# Fitting a nanobody to a charged, tyrosine-rich site on a glyoxalase

This site on a glyoxalase from Catenulispora poses a mixed chemical problem. Arginines and lysines share the surface with acidic residues and tyrosines, mostly on loops, so a binder must cover aromatic rings while compensating the polar groups it strips of water. Our binder is a nanobody, numbered sequentially like the target rather than by an antibody scheme. All structures and outcomes here are computed predictions, not experimental measurements.

Target sequence: MTALALDHVGINVPETSFPFWQELLRHLGASLELDGNHFDAHISDGTFLCVTATKEPHAGAGYHRRRTGLSHLALRLRTREDVAALVSDFLEPRGIKPLYGGPTDYDYAPGYFALYFEDPSRLKIEIMTSKVQA

Starting nanobody: QVQLQESGGGLVQAGGSLRLSCAASGTTDDIDMMGWYRQAPGKEREFVATILYIGGKSYADSVKGRFTISRDNAKNTVYLQMNSLKPEDTAVYYCAVYYDDSSEPTYWGQGTQVTVSS

Folding the sequences together gives this model.
């Protein structure tokens, strides 16, 4: 069997979203290596997310999650309490409303509990937990 | 501009079953989540079940194991199979849809009455 794992993903975000991603990923416990308009966020054992502020001449195109490309990004936390706390600790102070009425259970897997919200460019973010671990 | 049409409500004896349908028409391209809410007399509207475009389902605790939500994306139609009905399930059932960019339902149906007699 092939031992395939996700090593990293790179996303380009508008300049207005770049500080948001720094704040979010630090709040979620990632270690950031920042260099100018780029950072690597170390999420777990060797996995990381690269975030780059989109440069000219490409900044004008914008983002839309229904266009071909990234539709959403999901990050895993340990407990339901950690997921729920993100609403009061991160979203509410920033005036961000959760999608779909707030975090709730889904039938994707045992104990699957997910919160959806948007970054400033309306990139959909899912923060979830479940009883199933890889 | 989405129109929602519910059907399948009615009167049924306790222990019975009903199947609700809700068809969405109009500008349906951006519909992401579809679902059902209900409102009993003198009570606030409450969540029953939702289903994401990609198939994830969520249920209120009071209906888990008895109700099943499903959808046909090609027809923009959501269904609610209600089994083992109880008098407490008596309510007007509303279809709801969310666009990608909403934290609340974007459109509501007019409602269909479900009455469960003992």
């Amino acid at each position: 069997m092939t031992a395939l794992a996700l090593d990293h993903v790179g996303i380009n975000v508008p300049e207005t979203s770049f500080p948001f991603w720094q704040e979010l990923l630090r709040h979620l416990g990632a270690s950031l290596e920042l260099d100018g308009n780029h950072f690597d966020a170390h999420i777990s054992d060797g996995t990381f997310l690269c975030v780059t502020a989109t440069k000219e001449p490409h900044a004008g195109a914008g983002y839309h999650r229904r266009r071909t490309g990234l539709s959403h990004l999901a990050l895993r936390l340990r407990t339901r309490e950690d997921v729920a706390a993100l609403v009061s600790d991160f979203l509410e102070p920033r005036g961000i409303k959760p999608l779909y009425g707030g975090p709730t259970d889904y039938d994707y897997a045992p104990g699957y509990f997910a919160l959806y919200f948007e970054d400033p460019s309306r990139l959909k973010i899912e923060i979830m937990t479940s009883k199933v671990q890889a | 501009q989405v129109q929602l049409q519910e059907s399948g409500g009615g009167l049924v004896q306790a222990g019975g079953s009903l199947r609700l349908s809700c068809a969405a028409s109009g500008t349906t391209d951006d519909i992401d989540m579809m679902g059902w809410y209900r409102q009993a007399p003198g009570k606030e509207r409450e969540f029953v079940a939702t289903i994401l475009y990609i198939g994830g389902k969520s249920y209120a605790d009071s209906v888990k194991g008895r109700f099943t939500i499903s959808r046909d994306n090609a027809k923009n139609t959501v269904y609610l199979q209600m089994n083992s009905l109880k008098p407490e399930d008596t309510a007007v059932y509303y279809c709801a849809v969310y666009y990608d960019d909403s934290s609340e339902p974007t459109y509501w149906g007019q409602g269909t009455q479900v009455t469960v007699s003992s």

Each trial mutates the parent sequence, meaning the best nanobody so far.

## 1. I54N

Binder I54, in CDR2, rests against target Y108. The predicted verdict on I54N is essentially unchanged binding, so isoleucine stays. Asparagine keeps the contact and adds a hydrogen bond to that tyrosine, which may only repay the cost of desolvating the amide.

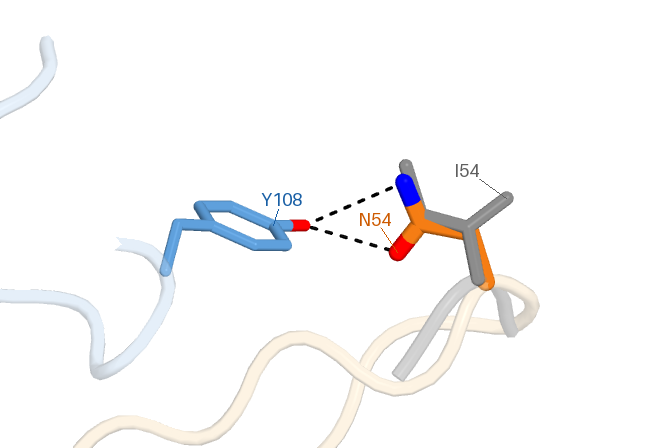
I54N beside target Y108, with the old side chain gray, the new one orange and the target blue. Only one of the repeated predictions is pictured each time, with dashes for its possible hydrogen bonds; the text follows the consensus of the predictions, so the two can differ.

## 2. K57D and D101S

K57 in CDR2 holds target D107 through a salt bridge and backbone hydrogen bonds, while D101 in CDR3 pairs with target R122. Together, K57D and D101S are predicted to make a far poorer binder, and the pair is dropped. No reliable pose emerges. Repulsion between the new aspartate and target D107 is plausible, but the two mutations cannot be separated here.

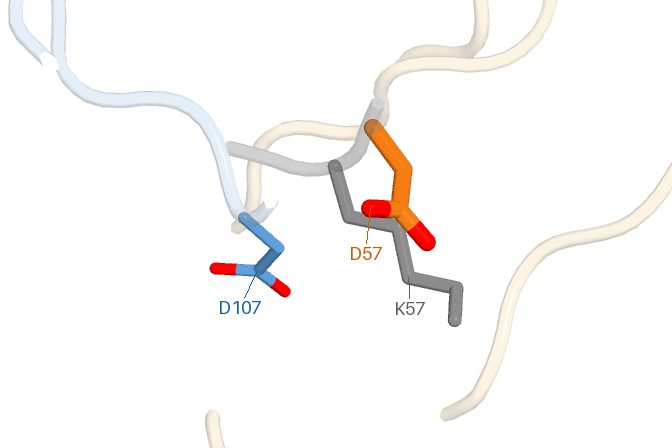
K57D beside target D107.

## 3. D100L and D101S

In CDR3, D100 forms salt bridges with target R65 and R66, and D101 with target R122. The D100L/D101S variant is expected to bind far more strongly, and becomes the parent sequence.

Leucine lies against target R66, as binder Y53 now does, and serine hydrogen-bonds to target E118 and R122. Elsewhere, binder D32 and S58 lose some contacts. Covering an arginine and placing a neutral hydroxyl between opposite charges may be worth more than the old salt bridges, though neither mutation can claim the gain alone. In hindsight, K57D looks the likelier culprit in trial 2.

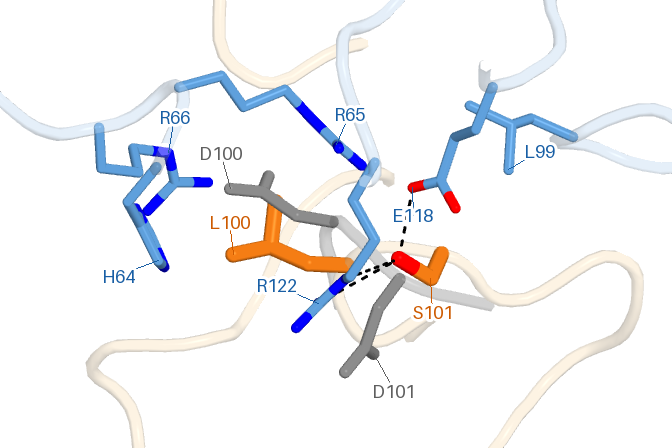
D100L and D101S among target H64, R65, R66, L99, E118 and R122.

## 4. Y53R

Y53 in CDR2 now leans on target R66. In silico, Y53R should lower affinity, so tyrosine stays. The new arginine still touches target R66 but brings like charges together, which probably outweighs the salt bridge that binder D32 gains there.

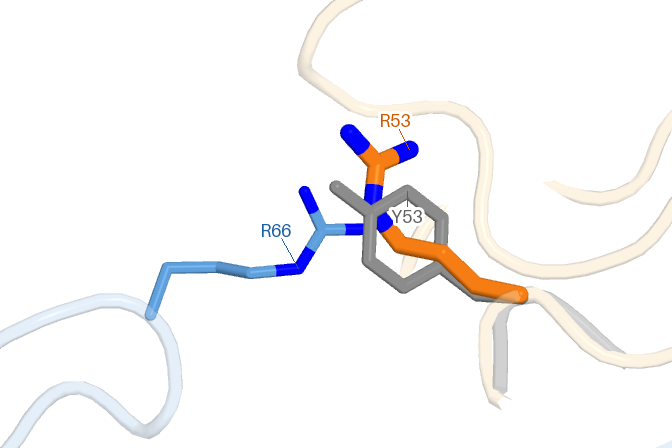
Y53R beside target R66.

## 5. G56V

G56 in CDR2 hydrogen-bonds through its backbone to target Y108. With G56V, the nanobody is computed to bind more weakly than the parent sequence, and glycine is kept. Valine contacts target Y106 and Y108, but the hydrogen bond disappears, perhaps because a branched side chain disturbs the backbone geometry that glycine allows.

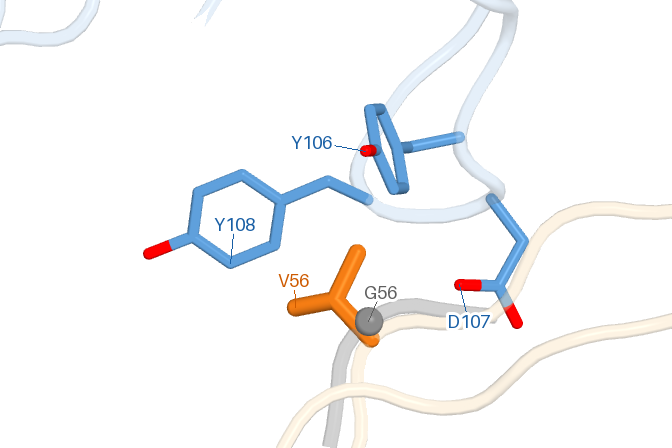
G56V with target Y106, D107 and Y108.

## 6. D29G

D29 in CDR1 makes a backbone hydrogen bond to target R66. Our model suggests that D29G has little effect on recognition, and the parent sequence stands. Glycine makes the same bond, so the carboxylate appears dispensable.

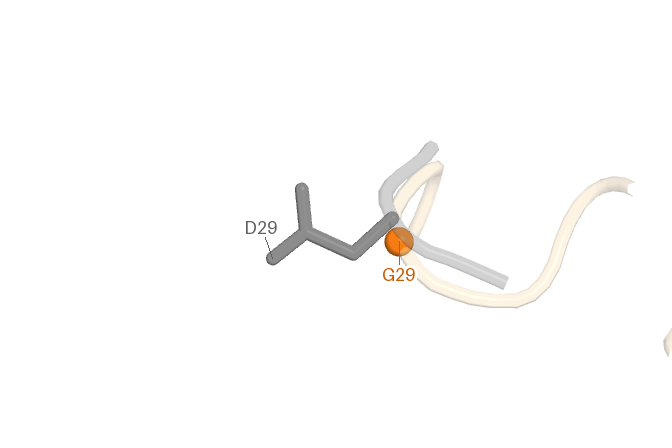
D29G, with no target residue near enough to draw.

## 7. G55N and S103D

G55 in CDR2 only grazes target D107 and Y108. S103 in CDR3 sits against target K97 and pairs backbone to backbone with target G101. The modelled verdict on G55N with S103D is greatly reduced binding, and neither is kept.

N55 remains peripheral, D103 finds no stable partner, and binder S101 loses its hydrogen bonds to target E118 and R122. This suggests a disturbed CDR3, although G55N may also contribute.

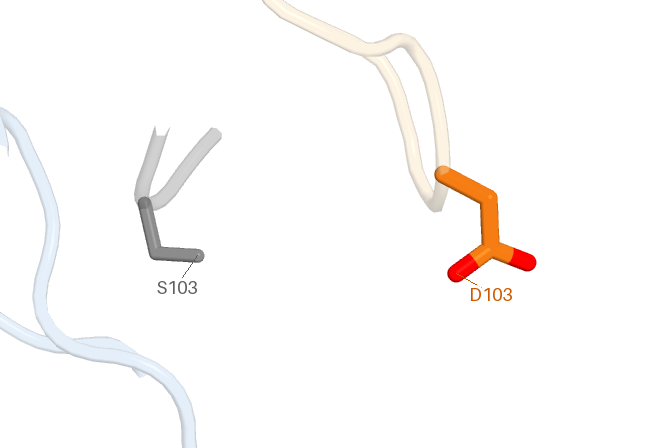
S103D, with the old binder overlaid on the new pose and no target residue near enough to draw.

## 8. S101N

Binder S101 links target E118 and R122 by hydrogen bonds. Against the parent sequence, S101N is predicted to give a poorer binder, so serine stays. Asparagine touches target R122 but makes neither bond. Polarity alone seems insufficient, and the longer amide probably has the wrong reach.

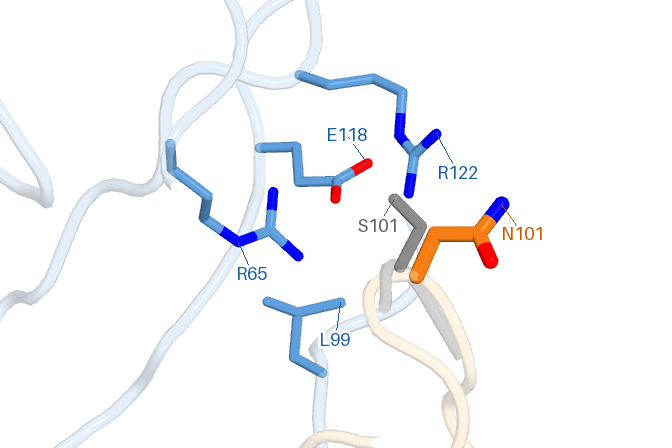
S101N among target R65, L99, E118 and R122.

## 9. S101F

S101F trades the same serine, bonded to target E118 and R122, for an aromatic ring. This variant is expected to bind more weakly than the parent sequence and is set aside. Phenylalanine lies against target R65 and R122, while binder S103 slips off target K97. The added packing apparently cannot replace the hydroxyl's bonds.

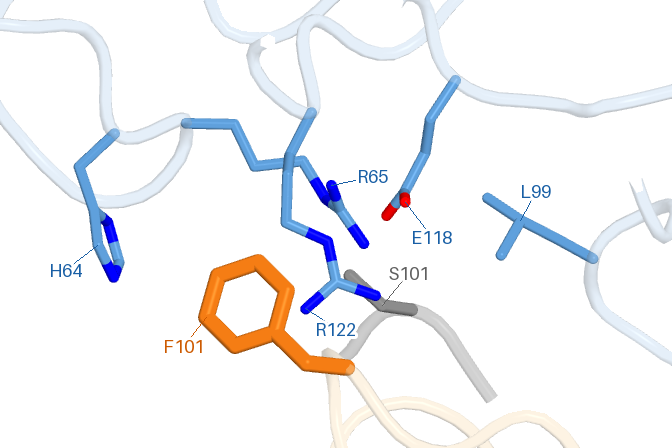
S101F among target H64, R65, L99, E118 and R122.

## 10. S58N

S58 in CDR2 hydrogen-bonds to the backbone of target D105. In silico, S58N should leave affinity about the same, and it is not adopted. Asparagine bonds instead to target T104 and rests on D105, apparently an even exchange.

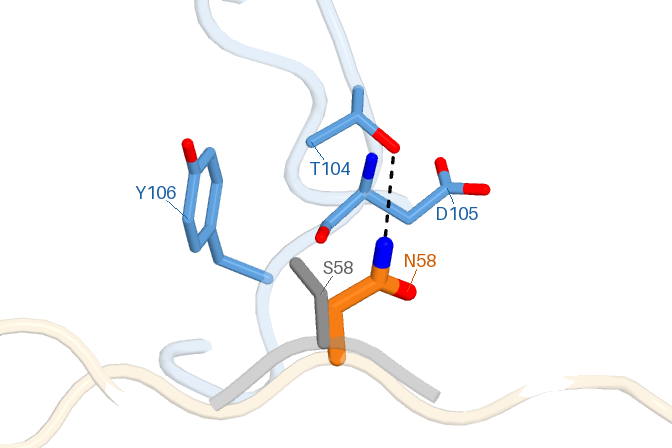
S58N with target T104, D105 and Y106.

## 11. S101Y and S103R

In CDR3, S101 bonds to target E118 and R122, and S103 meets target K97 and G101. With S101Y and S103R together, computed binding is far weaker, so both serines stay.

The new contacts look attractive: tyrosine hydrogen-bonds to target H64, while arginine bonds to the backbone of target K97 and forms a salt bridge with target E118. However, that arginine also approaches target R122, and the bridging hydroxyl of binder S101 is gone. Either could account for the loss.

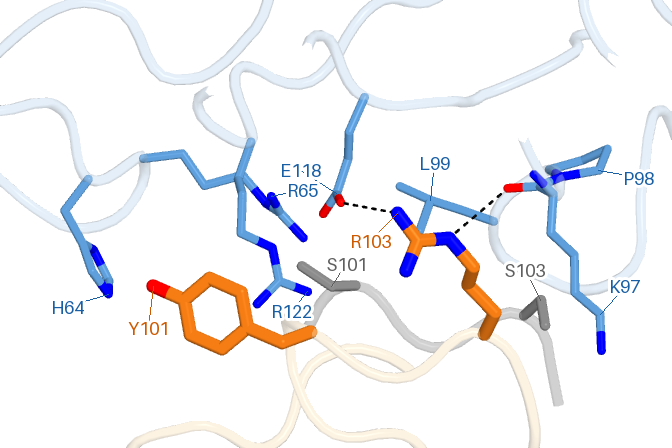
S101Y and S103R among target H64, R65, K97, P98, L99, E118 and R122.

## 12. Y98K

Binder Y98, in CDR3, lies against target Y100. Our model suggests that Y98K hinders recognition, and it is rejected. Lysine makes no lasting contact, and binder D29 and S101 lose their hydrogen bonds to the target. The ring may therefore both cover the target tyrosine and help position the binding loops.

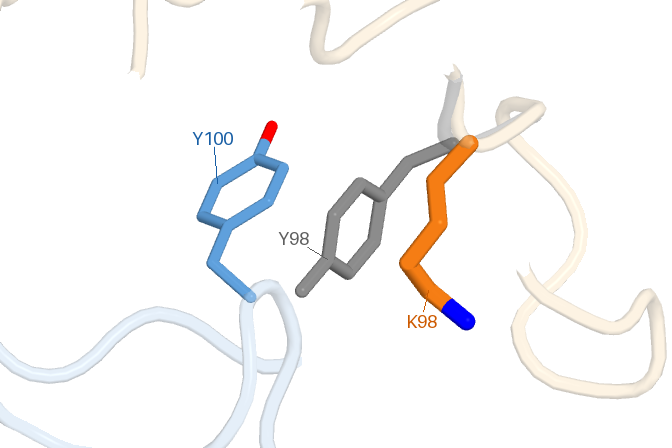
Y98K beside target Y100.

## 13. S58E and Y98F

Binder S58 bonds to the backbone of target D105, and binder Y98 contacts target Y100. The predicted verdict on S58E with Y98F is sharply reduced binding, leaving the parent sequence in place. The pose is too uncertain for contacts to explain this. A glutamate near target D105 could be repelled, but the missing tyrosine hydroxyl may matter too.

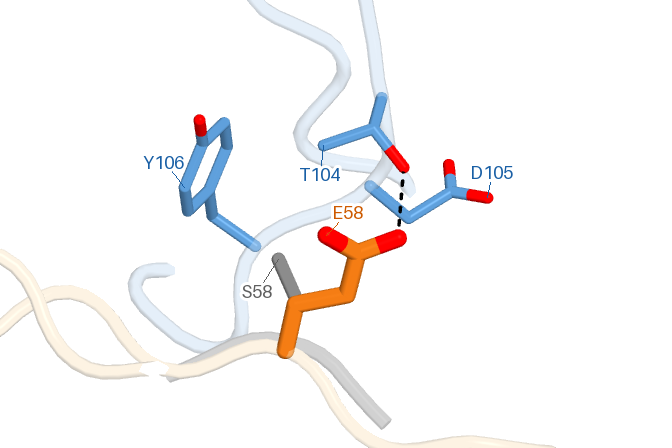
S58E with target T104, D105 and Y106.

## 14. I54E

In the current parent sequence, I54 only brushes target H72 and Y108. I54E is predicted to make a better binder and is carried forward. Glutamate forms a salt bridge with target K124. Since asparagine made little difference here, albeit in the starting background, charge and reach probably count for more than polarity.

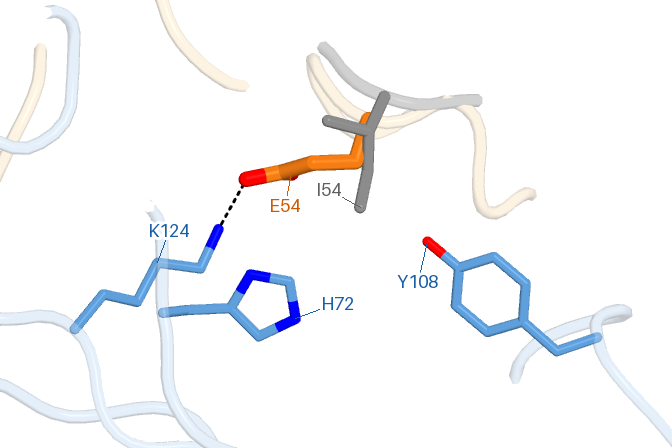
I54E with target H72, Y108 and K124.

## 15. D32I

D32 in CDR1 now forms a salt bridge with target R65, and both touches and hydrogen-bonds to target Y100. The D32I variant is expected to bind far more weakly, so aspartate stays. Isoleucine retains only the packing against the tyrosine, suggesting that this position depends on its polar interactions.

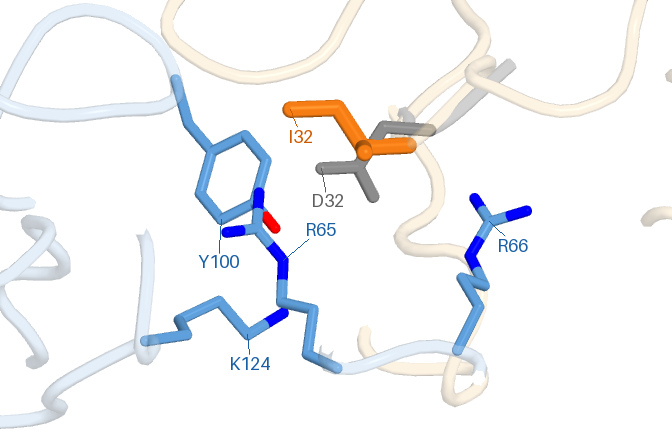
D32I among target R65, R66, Y100 and K124.

## 16. S58Y

Binder S58 still bonds to the backbone of target D105. In silico, S58Y should lower affinity greatly, and it is discarded. Tyrosine lies against target T104 and D105 without that bond, and binder S102 loses its backbone pairing with target Y100. The bulky ring may shift how the whole nanobody sits.

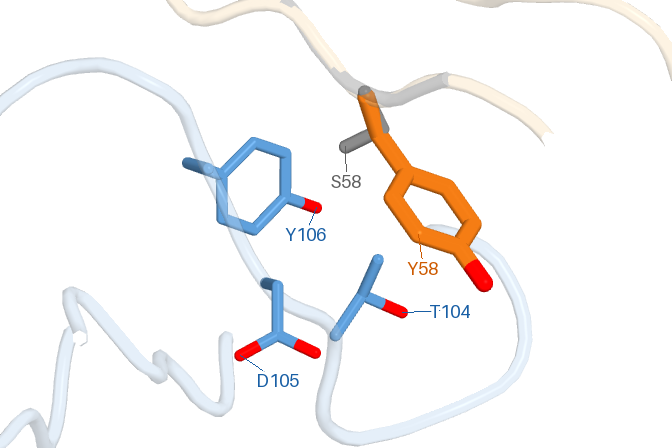
S58Y with target T104, D105 and Y106.

## The resulting design and what the target wants

The best design comes from trial 14. It carries I54E, D100L and D101S, and is predicted to bind far better than the starting nanobody, with a confidently modelled interface.

Final nanobody: QVQLQESGGGLVQAGGSLRLSCAASGTTDDIDMMGWYRQAPGKEREFVATILYEGGKSYADSVKGRFTISRDNAKNTVYLQMNSLKPEDTAVYYCAVYYLSSSEPTYWGQGTQVTVSS

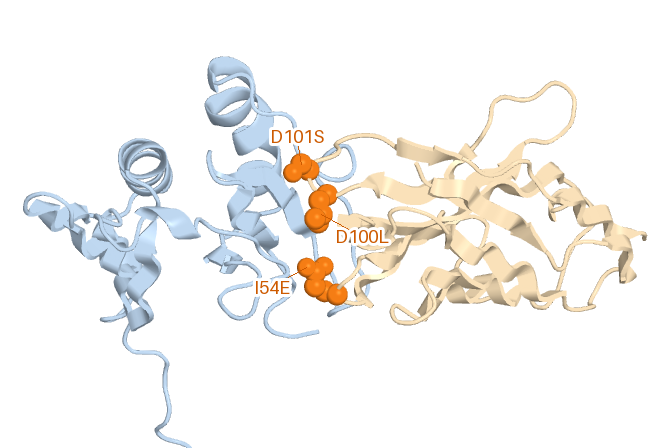
The final complex, with the target pale blue, the binder pale orange and the I54E, D100L and D101S side chains as orange spheres.

The predictions favor selectively placed charges on the binder: D32 facing target R65 and Y100, E54 reaching target K124, and probably K57 paired with target D107. Around target R66 they favor packing by uncharged side chains, binder Y53 and L100. Target Y100 is best met by a ring at binder position 98, alongside binder M33 and L52, which were never varied. Small residues are preferred at binder positions 56, where glycine preserves a backbone bond, and 101, where serine spans target E118 and R122. Binder position 58 accepts serine or asparagine, and position 29 seems to need only its backbone.

The predictions argue against bulk at binder positions 56, 58 and 101, a positive charge at 53 or 98, and a hydrophobic replacement at 32. Serine is also the safer choice at 103, though its replacements were tried only in pairs. Above all, they discourage buying extra packing at the expense of a well-placed hydrogen bond.